The target is a polyketide cyclase from Chitinophagaceae.

Target sequence: MVNVINEIVINLPKEKVSAFVSDPANAPHWCTHIRSVEFSKGMPLRAGTQLVINEQVMHRYQQHTYEVVEFIAGQKMVMRTESNGMMLETTFGWQAVDENRTCMRLRHRARPAGISKAITPLFALSISSYSRRNLKYLKRLLEYSVRKMIVL

Starting minibinder sequence: SFKMAKSMFITGLRALEEKFDDPNDRADIRALLKAIDDADDDDELEDLRSQAFVLAAQILMSQ

This is the structural model for those sequences.
Amino acid sequence: MVNVINEIVINLPKEKVSAFVSDPANAPHWCTHIRSVEFSKGMPLRAGTQLVINEQVMHRYQQHTYEVVEFIAGQKMVMRTESNGMMLETTFGWQAVDENRTCMRLRHRARPAGISKAITPLFALSISSYSRRNLKYLKRLLEYSVRKMIVL
Amino acid sequence: SFKMAKSMFITGLRALEEKFDDPNDRADIRALLKAIDDADDDDELEDLRSQAFVLAAQILMSQ
């Protein structure tokens, strides 16, 4: 089982950060490999909500169905997918540093099918890079949006 | 440290390539290996590592 945690401080209130990130329609804007997310927009996000995520890398496109397995608005969201013995789980966590700053945490757990000694470090390094890039892009995106609003 | 991190990552991708028989999967892994070998800064390597996760996950979940 691979278990990787990354976090970042975003200079926005927790309510704004968590609302943006927990809305699946926003994922393509900050997740560099997600092209679209399909889900029932007429219902609040909750445990049991299914998200069909369309991902691209290189010239490959693949669709994965995630299930929200836990959702506590403003605090935590857990989503999980499993196919061919491969399990991926993402846990989102938000905590206020203060009124205007949020510590956002991403935990990725992965069970690769047919684990070898050489493949496990690849997964850990790769997930860490994937998570860190998305968090950095999210921070830039959100902090630019606030600055634009203030100026205008 | 850059050279060592790069070497560990190449070793892992070669192990992944050896696991699969699909010529398209192997070709995609080899293309990424070449890009990693040619990479000469940390930002480029970080991006390639992110791609490697998505590629490996797609291959493993489609088998």

All structures and outcomes here are computed predictions, and none has been checked by experiment.

Q: What happens when the starting binder takes F9R in helix 1 and R49L in helix 3?

A: The pair comes out behind in the prediction. Binder F9 rests against target L122, whereas arginine lies along L125 and S126 and hydrogen bonds to S129. Binder L49 loses the contact R49 has with target S129, and the salt bridge from binder E46 to target R132 also goes. Either edit could be responsible. The start remains the parent, the best design so far, on which the next step builds.

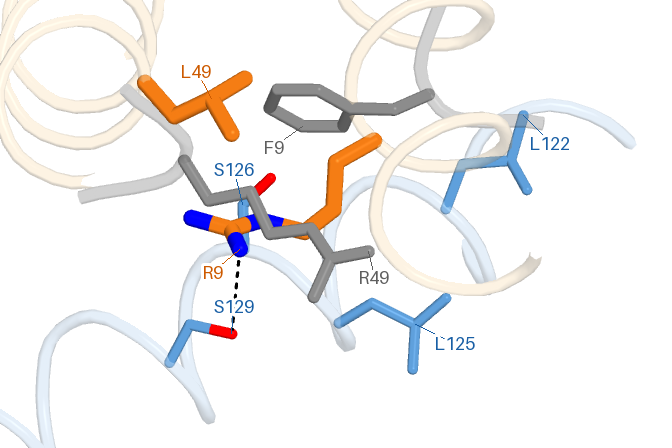
F9R and R49L near target L122, L125, S126 and S129, with old side chains in gray, new ones in orange and target residues in blue. Each close-up shows one of several predicted models, with close polar atoms joined by dashes; the text counts only contacts that most of the models share.

Q: How does M61G, near the end of helix 3, fare?

A: It is expected to hurt, so the parent stays. Binder M61 nestles among target H64, T81, S83 and M86. Glycine keeps the backbone hydrogen bond to target S83 but has no side chain to fill that space. The lost packing is a likely cause, perhaps along with glycine's tendency to loosen a helix.

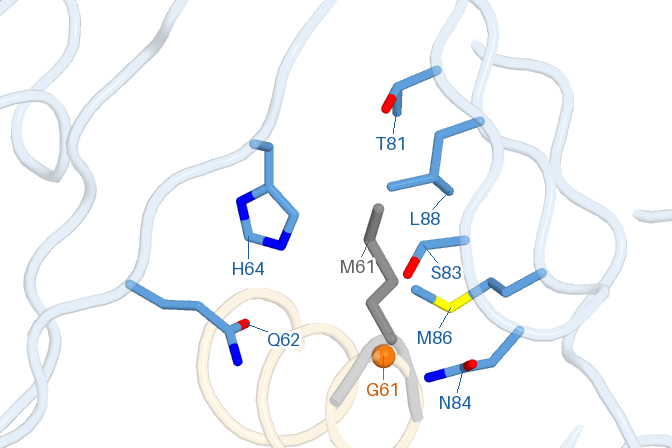
M61G beside target H64, T81, S83 and M86.

Q: What does Q63S do at the binder's tail?

A: The prediction is about the same, and the edit is not kept. This loop residue hydrogen bonds to target N84 through its backbone, which serine can do as readily as glutamine.

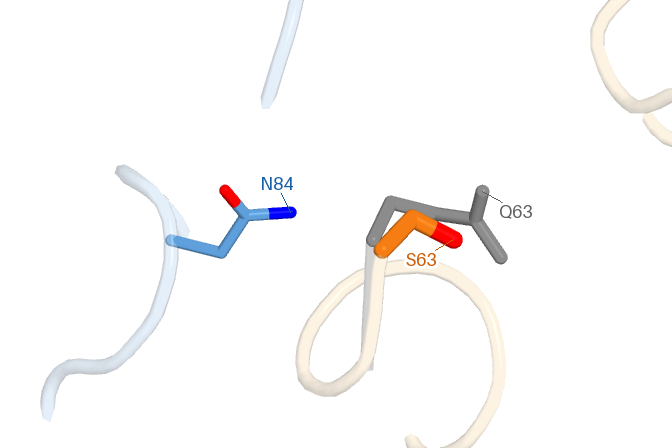
Q63S next to target N84.

Q: What about K3E in helix 1 together with L60Y in helix 3?

A: This step comes out ahead in the prediction, and both edits enter the parent. Binder L60 leans only on target F123, while the larger tyrosine also reaches G85, M86, P112 and I119. An aromatic ring suits this mostly nonpolar patch, although neighboring binder M61 gives up target S83 and picks up L88. Binder position 3 makes no lasting contact either way, so tyrosine seems the likelier contributor, but the edits are not tried separately.

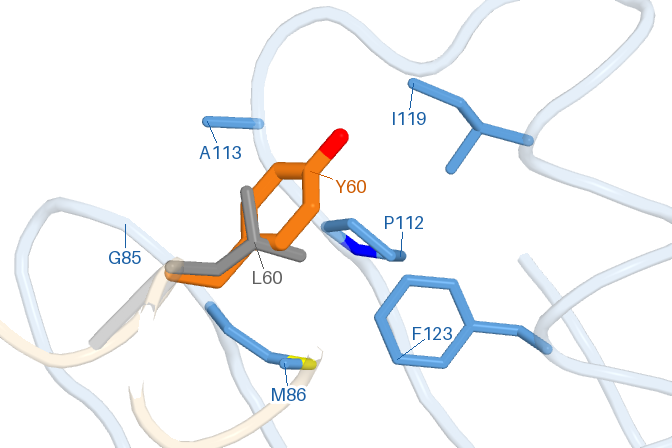
L60Y among target G85, M86, P112, I119 and F123.

Q: How do F53E and Y60V, both in helix 3, compare with that parent?

A: They come out far behind in the prediction and are dropped. In the parent, binder F53 sits among target L88, F123, S126, I127 and Y130, with binder Y60 covering the adjoining patch. The variant cannot be placed reliably on the target, so its contacts are unknown. Plausibly, glutamate brings a charge into a greasy site while valine is too short to replace the tyrosine ring.

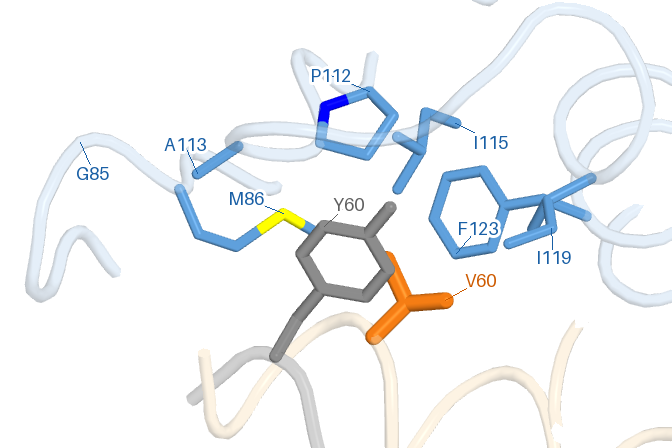
Y60V with target M86, P112, I119 and F123.

Q: And F53L on its own?

A: It is expected to hurt badly, and the parent keeps F53. Leucine still meets target F123, S126, I127 and Y130 but no longer reaches L88. Hydrogen bonds from binder E46 to target S129 and from binder Q58 to target R60 disappear too. Being hydrophobic appears insufficient here: the site seems to need the size and flat shape of the ring.

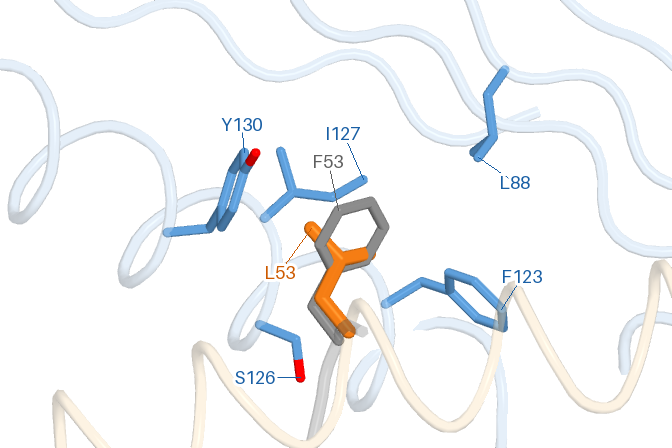
F53L among target L88, F123, S126, I127 and Y130.

Q: What comes of pairing D25L in helix 2 with A52M in helix 3?

A: The prediction puts the pair far behind, and neither edit is kept. Leucine only grazes target R60, where binder D25 forms a salt bridge, and binder D28 loses its bridge to that arginine as well. Binder A52 brushes target L122 and S126, yet the longer methionine finds no stable contact. Lost charge pairing may explain the drop, though poorly accommodated bulk at binder position 52 could share the blame.

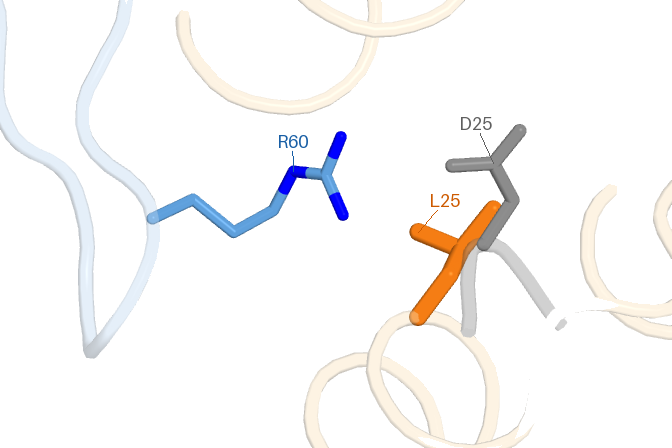
D25L beside target R60.

Q: How does S50K, in the middle of helix 3, turn out?

A: Lysine comes out behind in the prediction, so serine stays. Binder S50 hydrogen bonds to target H33 and touches Y130. Lysine keeps the Y130 contact but bonds to target T32 instead and lies against R133, while binder E46 and D47 stop packing on that arginine. A long, positive side chain probably fits poorly beside a positive target residue.

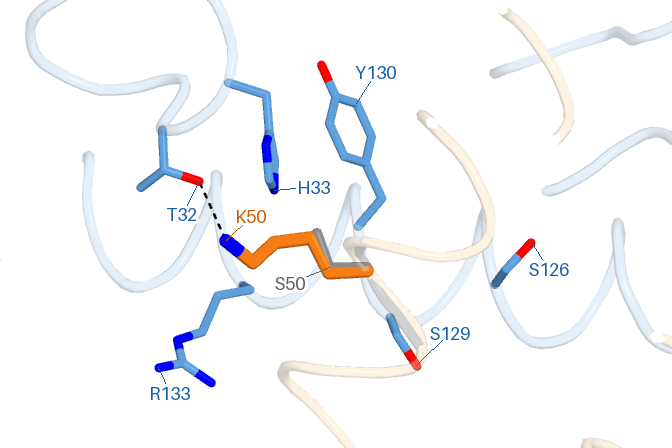
S50K near target T32, H33, Y130 and R133.

Q: What is the effect of K19Q in helix 1 with N24D in helix 2?

A: The two leave the prediction essentially level, and the parent is unchanged. Glutamine preserves binder K19's hydrogen bond to the backbone of target G114, though both it and binder A15 lose touch with target I119. Binder position 24 only skims target R60 in either form. Both positions seem to have some latitude.

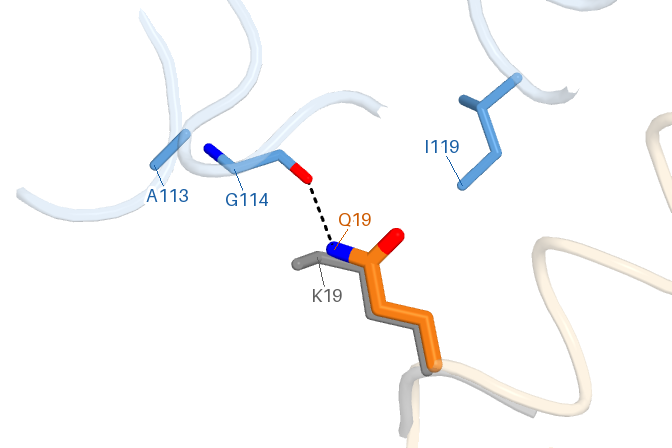
K19Q beside target A113, G114 and I119.

Q: What if helix 3 takes S50I and V54K together?

A: The combination is expected to hurt and is set aside. Isoleucine touches target T32, S129, Y130 and R133, but cannot make serine's hydrogen bond to H33. Lysine retains valine's contacts with target H33, V57 and Y130 and adds a salt bridge to E55. Meanwhile binder E46 loses target S129. The missing H33 bond echoes S50K and may outweigh the added contacts, but this step cannot separate the two edits.

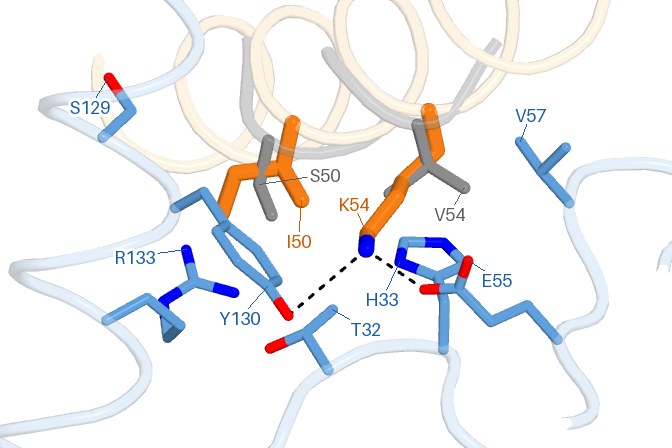
S50I and V54K with target T32, H33, E55, V57, Y130 and R133.

Q: Where does R49G, in helix 3, land?

A: It comes out ahead in the prediction and joins the parent. Binder R49 touches target L125 and hydrogen bonds to S129, but also holds its positive charge near target R132. Glycine hardly reaches target S126 and S129, while binder E46 gains salt bridges to target R133 and K136. Relief of repulsion and better charge pairing are plausible reasons. R49L also removes the charge, so that earlier setback may reflect its partner F9R or leucine's bulk.

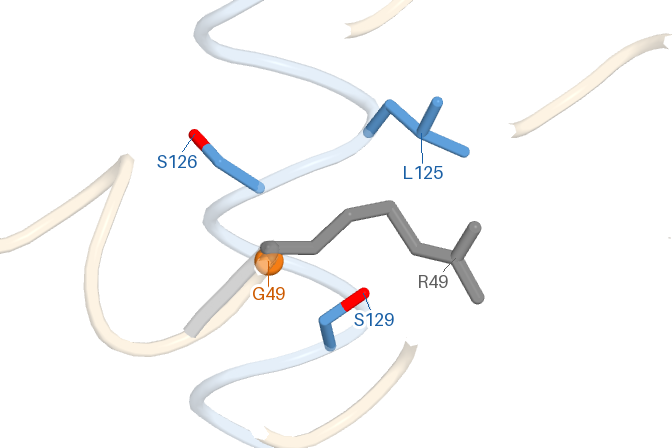
R49G near target L125, S126 and S129.

Q: How does the new parent respond to F9M and M61K?

A: Little changes in the prediction, and neither edit carries forward. Methionine at binder position 9 keeps target L125 but loses S126. Lysine at binder position 61 keeps target H64 but loses M86 and L88. The thinner contacts do not explain the even result, although comparison with M61G suggests that a long side chain reaching target H64 may be enough.

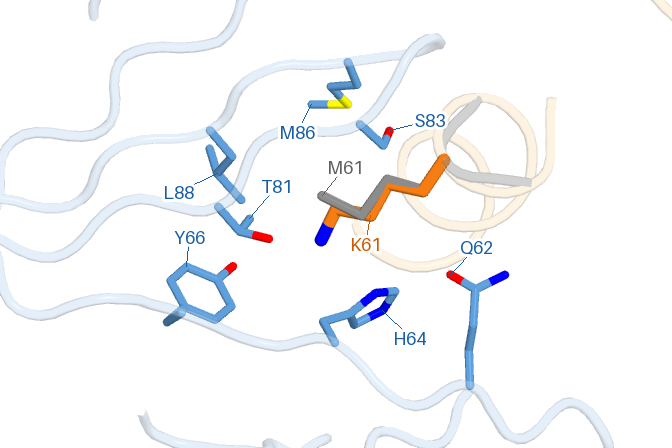
M61K beside target H64, M86 and L88.

Q: What do F9Y in helix 1 and Q58H in helix 3 do together?

A: They roughly tie with the parent, which stays. Tyrosine keeps target L125 and S126, adds L122, and hydrogen bonds to S129 and the L125 backbone. Histidine preserves glutamine's contacts with target Q62, still hydrogen bonds to E55, and also rests against E55 and V57. The extra contacts bring no predicted gain, perhaps because new hydrogen bonds only replace those made with water.

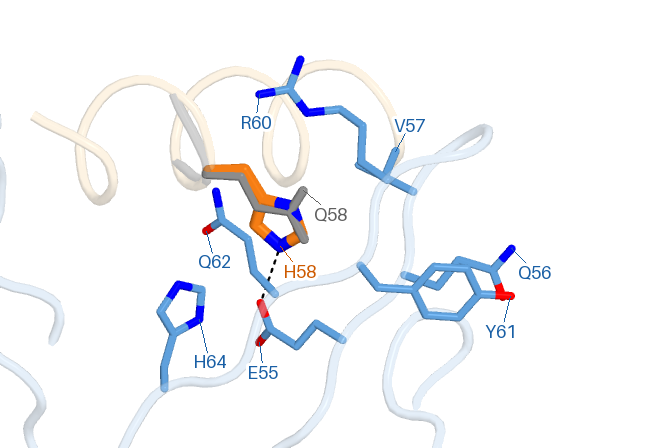
Q58H among target E55, V57, R60 and Q62.

Q: And if F9Y is paired with D43T, at the start of helix 3?

A: The prediction is again about even, and the parent stands. Tyrosine makes the same contacts as in the previous step. Threonine gives up binder D43's salt bridge and backbone hydrogen bond to target R133, and binder E46 loses its bridge there too. The edits may offset each other, or each may matter little.

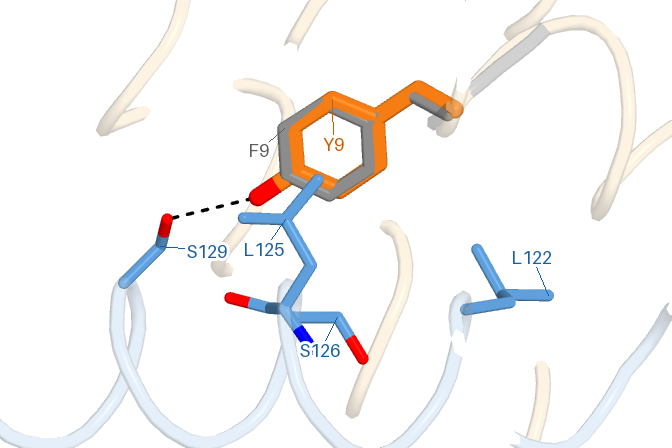
F9Y near target L122, L125, S126 and S129.

Q: What follows from V54I in helix 3?

A: It is expected neither to help nor to hurt, and is not adopted. Isoleucine meets the same target residues as valine: H33, V57 and Y130. The site apparently accepts a slightly larger branched side chain without rewarding it.

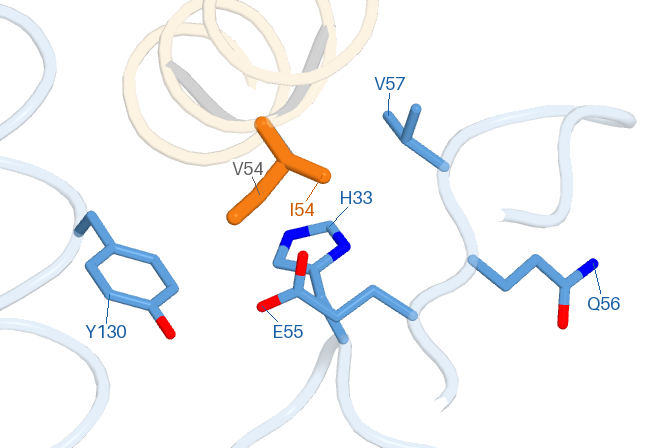
V54I among target H33, V57 and Y130.

Q: How does the neighboring edit L55V compare?

A: It comes out level in the prediction, so the parent keeps leucine. Valine maintains the contact with target R60 and adds V57, while binder Q58 gains a hydrogen bond to that arginine. Either nonpolar side chain seems adequate here.

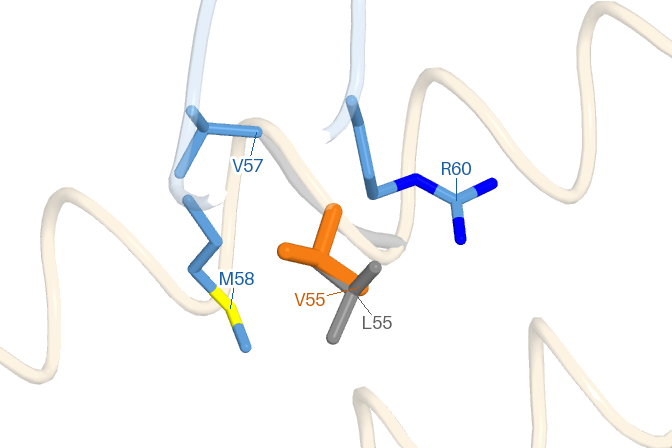
L55V beside target V57, M58 and R60.

Q: Which design ranks best overall?

A: The one carrying K3E, R49G and L60Y, which comes out far ahead of the start in the prediction and has a confidently modelled interface.

Its sequence: SFEMAKSMFITGLRALEEKFDDPNDRADIRALLKAIDDADDDDELEDLGSQAFVLAAQIYMSQ

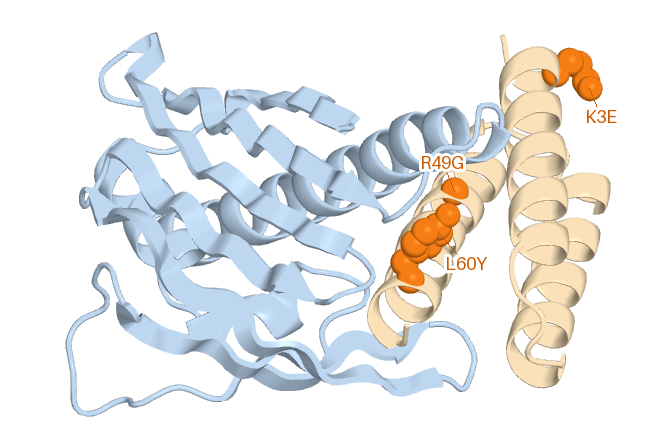
The whole final complex, with the target in pale blue, the binder in pale orange and side chains that differ from the start as orange spheres.

Q: What does this target want from a binder?

A: The predictions favor an interface built on helix 3, with aromatic side chains on the target's nonpolar surface. Binder F53, reaching target L88 between F123 and Y130, has the clearest support. Binder Y60, spreading toward target M86, P112 and I119, is also part of the favored design. Around them, the binder does best with a small hydrogen-bonding residue at 50 facing target H33, valine or isoleucine at 54, and a long side chain at 61.

The favored designs also answer the target's positive charges with acids: binder D25 and D28 face target R60, while binder E46 and D47 face the cluster of target R132, R133 and K136. Beside that cluster, glycine is preferred to arginine at binder position 49.

Binder positions 9, 19, 24, 43, 55, 58 and 63 tolerate some change, mostly as judged from paired edits. The predictions argue against shrinking F53, placing a positive charge at 49 or 50, or stripping the side chain from 61, and, less certainly, against giving up the salt bridges to target R60.